# Interface mutations in a minibinder against PTS galactitol transporter subunit IIB

The target was PTS galactitol transporter subunit IIB from the Terrabacteria group.

Target sequence: MKKKVIVACGGAVATSTVAANAVVDLAKENGIDIEIAQVRISEIGSNLPADLIVTTSKVKRDYGVPLITGMPFISGIGVEKTKAKILDVLKK

Starting binder sequence: SPEDRVRSLVKAAVKIAKKVQKEAAENGKEGSDETISKINDAMLPVVEKISDKQLPLAQKLFRKAVN

The predicted pose of the binder on its target:
Amino acid sequence: MKKKVIVACGGAVATSTVAANAVVDLAKENGIDIEIAQVRISEIGSNLPADLIVTTSKVKRDYGVPLITGMPFISGIGVEKTKAKILDVLKK
Amino acid sequence: SPEDRVRSLVKAAVKIAKKVQKEAAENGKEGSDETISKINDAMLPVVEKISDKQLPLAQKLFRKAVN
Repeated sequence: MKKKVIVACGGAVATSTVAANAVVDLAKENGIDIEIAQVRISEIGSNLPADLIVTTSKVKRDYGVPLITGMPFISGIGVEKTKAKILDVLKK
Repeated sequence: SPEDRVRSLVKAAVKIAKKVQKEAAENGKEGSDETISKINDAMLPVVEKISDKQLPLAQKLFRKAVN
């Protein structure tokens, strides 16, 4: 079954592109079929339902979907733990 | 210059990250989920100021700094 991942940014679109590419690569390495919706924070609600939200900006709202920060893909700090969290969600 | 602004922004973010890491090491929490979250939360406002054009330079500088 194909999983849907929303990747959302505030104003720095390149950060969400980095995060989206990292999620795509991770899914491919693990044989998980996914689709990406790369959107602005304000557009998350209109792109539901989804299996996971990955953000590179602060999100105040609870959408009822697991939400994981993509900041480690920008900073290089905590990348492996973040990958593990994403896989835990996508393997369900 | 735009490049000098990026270098300054990255330097500020790295300084924050190193401060959080030092405090975590002193408290036996180095590498914990809490510490990683604190570092990335502290870096977020600085990273948001980096332009899309300059993000590759910023990531290169982050890589050098966290070696």

All structures and binding outcomes described here were predicted by computation, and none was measured.

## Helices 2 and 3 against target residues 71–77

The first candidate combined E48→R in binder helix 2 with Q59→M in helix 3, and predicted affinity rose above that of the starting design. E48 had hydrogen-bonded to target S57, whereas R48 found no lasting partner. M59 kept the glutamine's contact with target V18 and exchanged a hydrogen bond to the F73 backbone for packing against I74, which binder L55 now also reached. Better nonpolar coverage may explain the gain, although neither mutation was tested alone. This candidate became the reference, the best design so far, on which the next mutations were made.

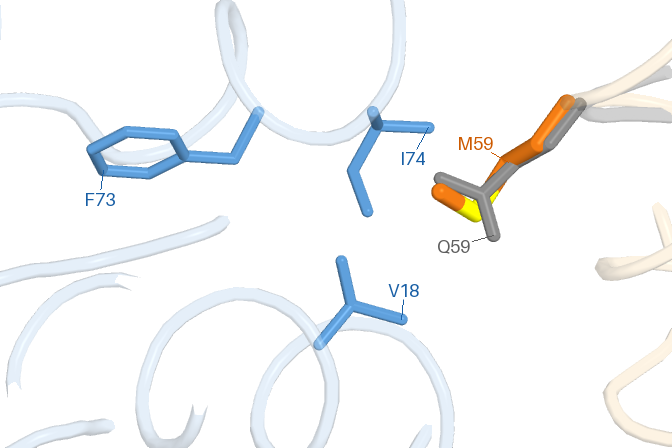
Q59→M beside target V18, F73 and I74, with the old side chain gray, the new one orange and target residues blue. Here and below, any dashes link polar atoms that lie close in one sampled model; some don't hold up in repeat predictions, and the text doesn't count them.

With N40→A in helix 2, predicted affinity fell sharply. In the reference, N40 lay against target M71 and P72 and hydrogen-bonded to S75 and the I77 backbone. The candidate could not be placed reliably on the target, so the cause can only be inferred: a methyl group probably could not reproduce the fit of the asparagine amide.

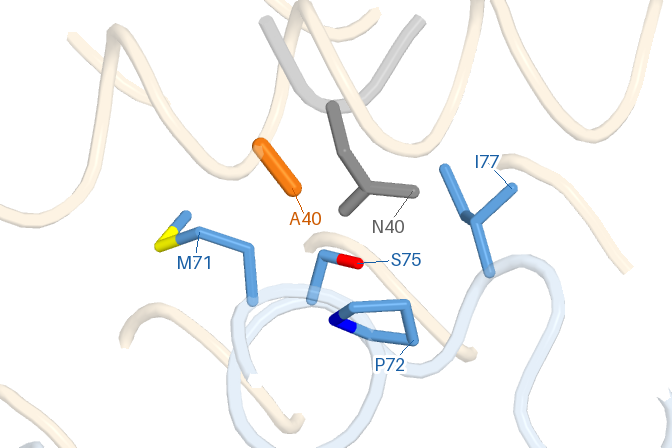
N40→A overlaid on the reference pose, with target M71, P72, S75 and I77.

N40→V likewise brought a large fall in predicted affinity, and no dependable complex emerged. Valine is closer to asparagine in size, but it branches near the backbone and its side chain cannot hydrogen-bond. Bulk alone appeared insufficient here.

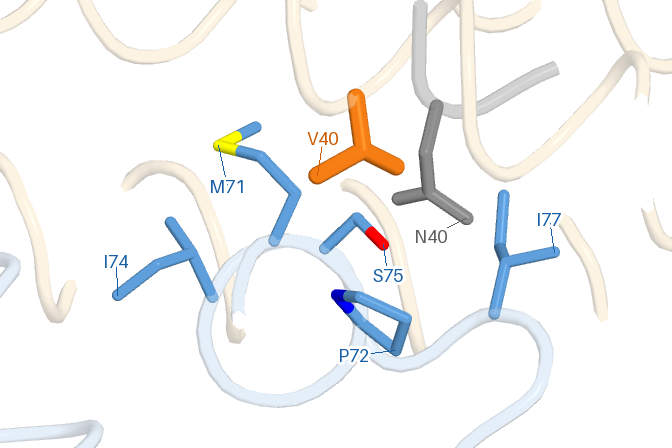
N40→V overlaid on the reference pose, with target M71, P72, I74, S75 and I77.

In helix 3, F62→D sent predicted affinity far below the reference. The phenylalanine had rested against target S75, and the candidate's binding mode was uncertain. Replacing a large ring with a short, charged side chain may have disturbed packing at the interface or within the binder.

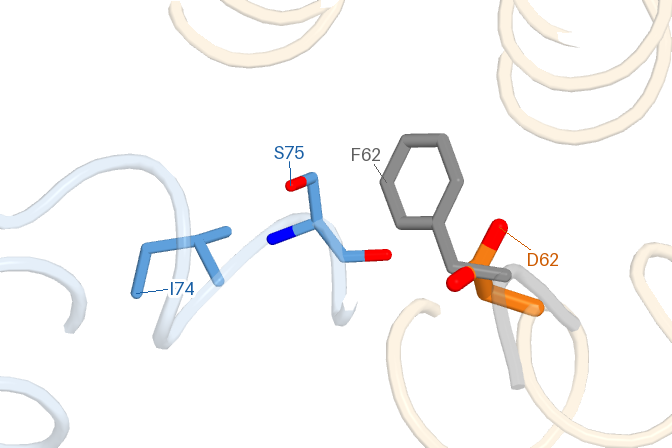
F62→D with target I74 and S75.

The next candidate paired N40→L with R63→S in helix 3, and its predicted affinity fell steeply. R63 had hydrogen-bonded to the backbone of target F73 and I74 and touched G76. Serine is probably too short to do the same, while leucine lacks the amide of N40. No reliable bound arrangement was obtained, and the loss could not be divided between the mutations.

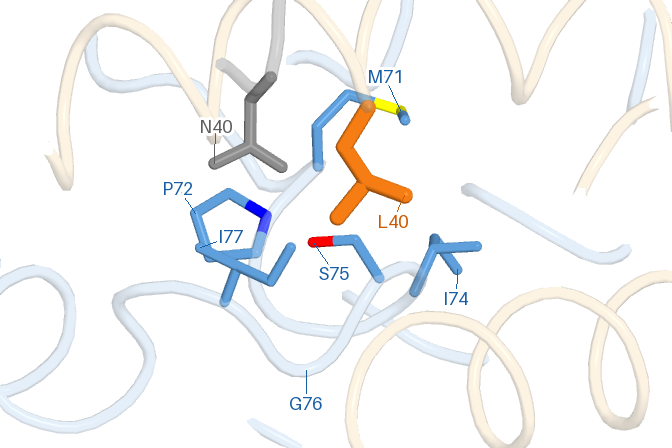
N40→L overlaid on the reference pose, with target M71, P72, I74, S75, G76 and I77.

## Target residues 12–18 and the adjoining surface

Predicted affinity fell when D52→L was introduced in helix 3. The aspartate had contacted target A12 and A14 and hydrogen-bonded to the backbone of V13 and A14. Leucine retained only the packing against A14, and binder L55 lost touch with target I74. Backbone NH groups at the start of a helix often favor a carboxylate partner, which may be why aspartate suited this site better.

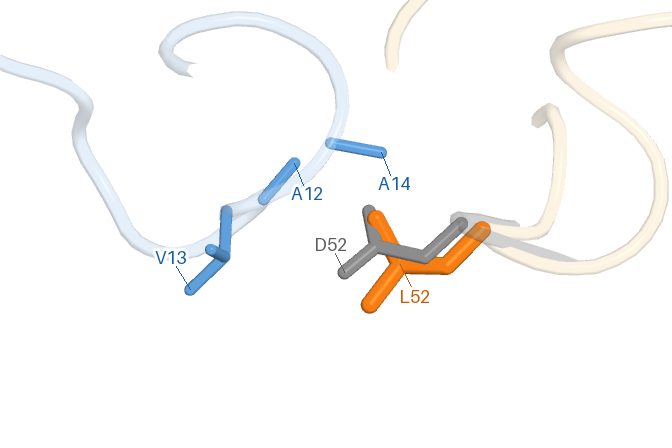
D52→L with target A12, V13 and A14.

Together, V47→M in helix 2 and L55→G in helix 3 left predicted affinity about level, and the reference was retained. M47 kept the contact with target M71 and added T15, while glycine gave up the leucine's packing against A14, T15 and I74. Binder M43 also lost target S75 and I77, and binder L44 lost S57. Gains may have offset losses, or these contacts may have contributed little.

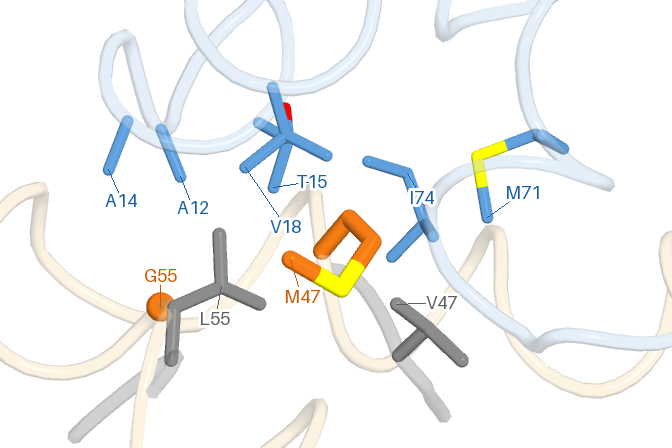
V47→M and L55→G with target A12, A14, T15, V18, M71 and I74.

Combining D33→Q and N40→V, both in helix 2, lowered predicted affinity greatly and left the binder's placement unresolved. Glutamine removed the charge with which D33 had formed a salt bridge to target K81. However, N40→V had already caused a large fall alone, so this candidate revealed little about position 33.

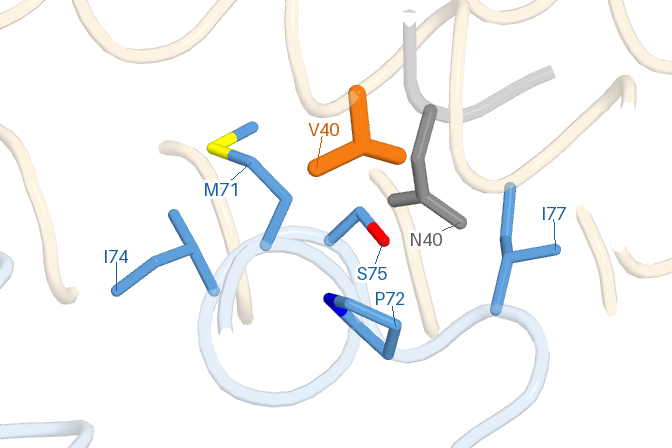
N40→V superimposed on the reference pose, with target M71, P72, I74, S75 and I77.

After M59→I in helix 3, predicted affinity was essentially unchanged. Isoleucine met target V18 and I74 as methionine had, and binder V66 gained a contact with target G76. The patch appeared to accept either hydrophobic shape, and methionine remained in the reference.

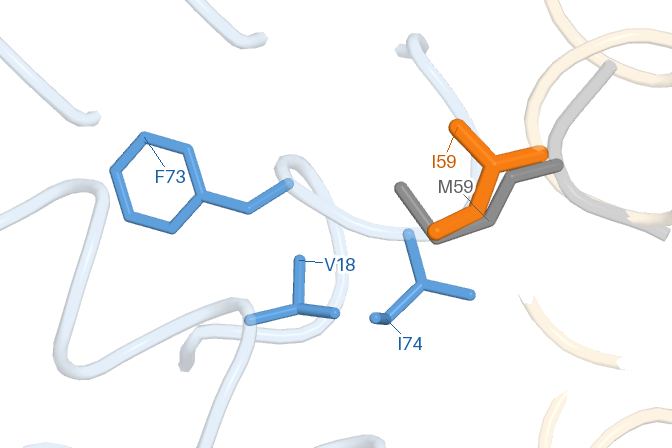
M59→I with target V18, F73 and I74.

## Helix 2 opposite target I74 and S75

The mutation M43→F in helix 2 produced a large rise in predicted affinity. Methionine had lain against target S75 and I77, whereas phenylalanine lay against I74 and S75. Binder D33 gained a salt bridge to target K85, and binder R63 added packing against S75. Meanwhile, binder L44, V47 and L55 lost their respective contacts with target S57, M71 and I74. The broad, rigid ring plausibly filled this site better than the flexible methionine, although the accompanying shifts may have contributed. This candidate became the new reference.

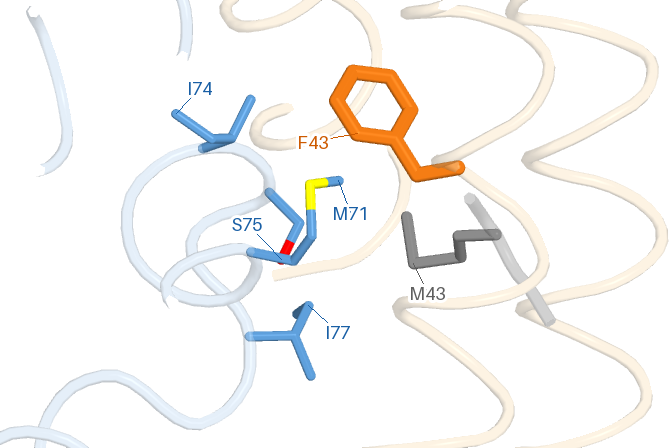
M43→F with target M71, I74, S75 and I77.

When F43→L was combined with L55→T in helix 3, predicted affinity fell far below the new reference. L43 only grazed target M71 and S75, and T55 kept A14 but lost T15. Binder R63 lost its hydrogen bond to the target I74 backbone and its packing against S75. New contacts from binder V47, D52 and F62 to target M71, V13 and I74, respectively, did not compensate. Removal of the ring was a likely contributor, given the preceding result, but the threonine's effect was not isolated.

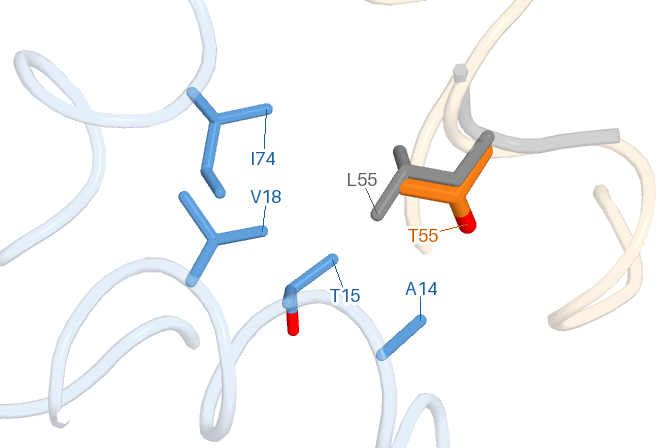
L55→T with target A14, T15, V18 and I74.

N40→H caused a steep fall in predicted affinity. Yet histidine preserved the packing against target M71 and P72 and the hydrogen bonds to S75 and the I77 backbone, and only the contact between binder I36 and target K81 disappeared. The contacts therefore did not explain a loss of this size. Taken with alanine, valine and leucine, the result suggested that position 40 depended on asparagine's particular size and geometry as well as its polarity.

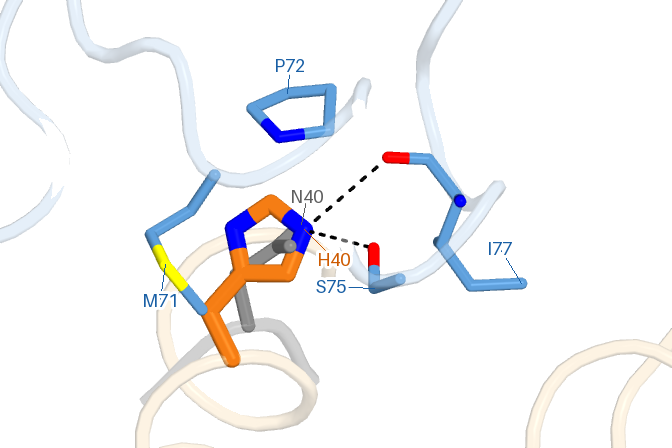
N40→H with target M71, P72, S75 and I77.

## Helix 1 and the end of helix 3 near target I77

A candidate carrying V20→I in helix 1 and V66→M in helix 3 showed no appreciable change in predicted affinity. Neither residue at position 20 made sustained contact with the target. V66 had packed against target I77, which the longer methionine only brushed. Neither mutation was carried forward.

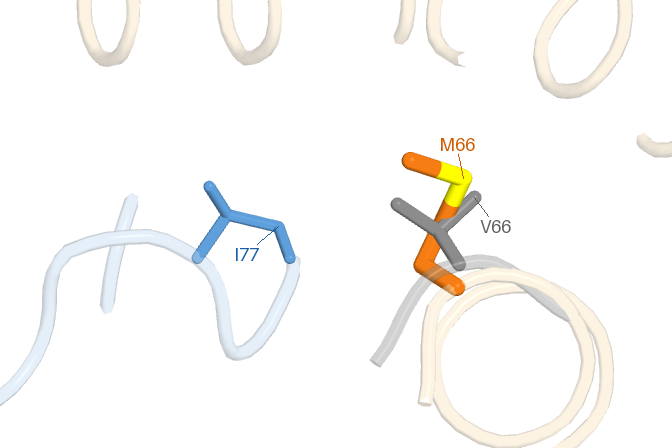
V66→M with target I77.

Predicted affinity held steady with K15→R in helix 1. The exchange preserved a positive charge at a position where neither side chain engaged the target consistently, and the reference kept its lysine.

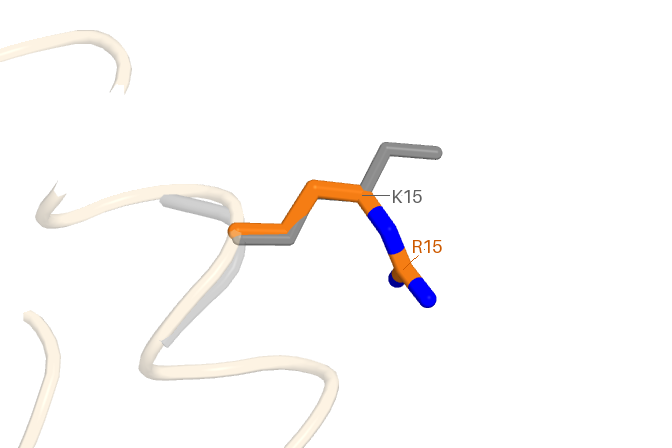
K15→R, with no target residue near enough to be drawn.

The opposite exchange, R7→K, also in helix 1, left predicted affinity much as it was and was not adopted. Position 7 had no persistent target contact before or after, which probably explains its tolerance.

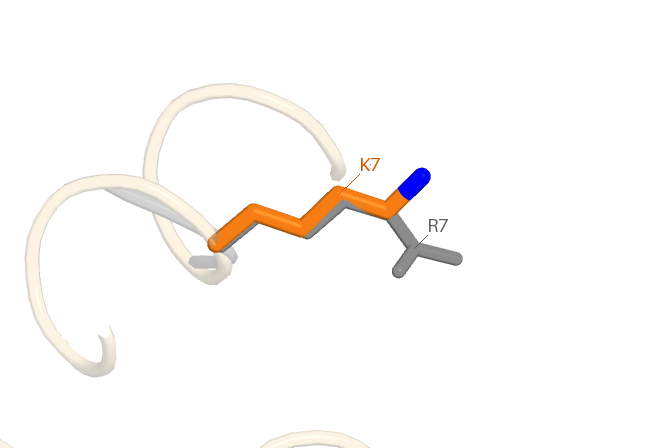
R7→K, with no target residue close enough to appear.

Tested alone, V66→M gave about the same predicted affinity as the reference, which stayed in place. Packing against target I77 again dwindled to a marginal touch, suggesting that a close fit at this end of helix 3 mattered little.

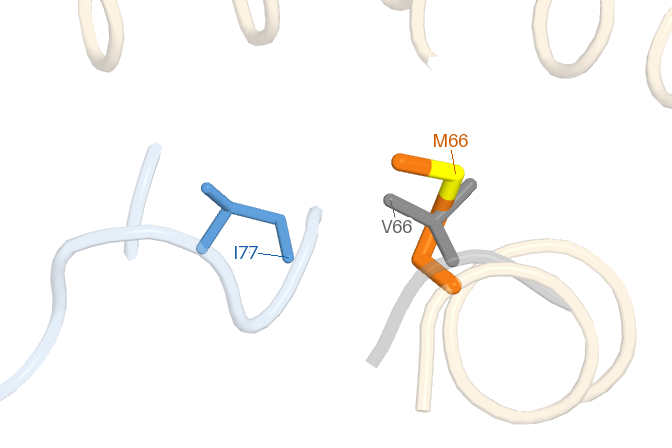
V66→M beside target I77.

## The interface as a whole

The best design overall carried M43→F, E48→R and Q59→M. Its predicted affinity was far above that of the starting design, and its interface was modelled with confidence.

Final binder sequence: SPEDRVRSLVKAAVKIAKKVQKEAAENGKEGSDETISKINDAFLPVVRKISDKQLPLAMKLFRKAVN

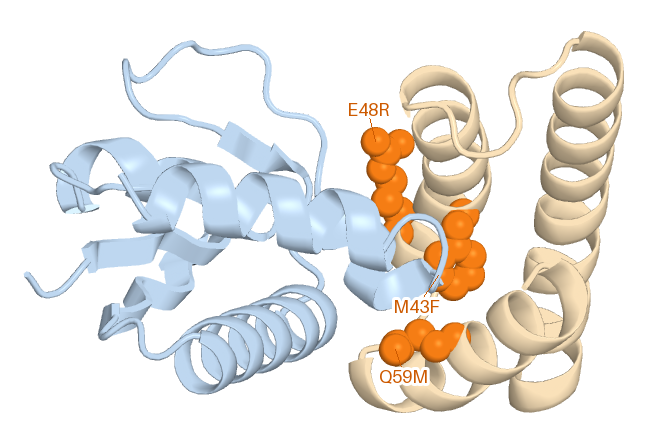
The whole final complex, with the target pale blue, the binder pale orange and side chains that differ from the start as orange spheres.

The predictions favored a binder that fitted closely around target residues 71–77. The clearest preferences were for asparagine at binder position 40, hydrogen-bonded to target S75 and the I77 backbone, and phenylalanine at 43, against I74 and S75. On helix 3, they favored phenylalanine over aspartate at 62, and aspartate over leucine at 52, beside the target A14 backbone. Methionine and isoleucine served about equally at 59, against target V18 and I74. Binder R63, which reached the target backbone, and D33, which paired with target K81 and K85, were reasonable residues to retain, although their individual contributions, like those of R48 and L55, were never isolated.

The predictions argued against replacing N40, even with a residue able to make the same hydrogen bonds, and against placing a negative charge at 62, making 52 nonpolar, or shrinking 43 and 55 together. Conservative mutations in helix 1 and a longer side chain at 66 were tolerated but offered no predicted gain.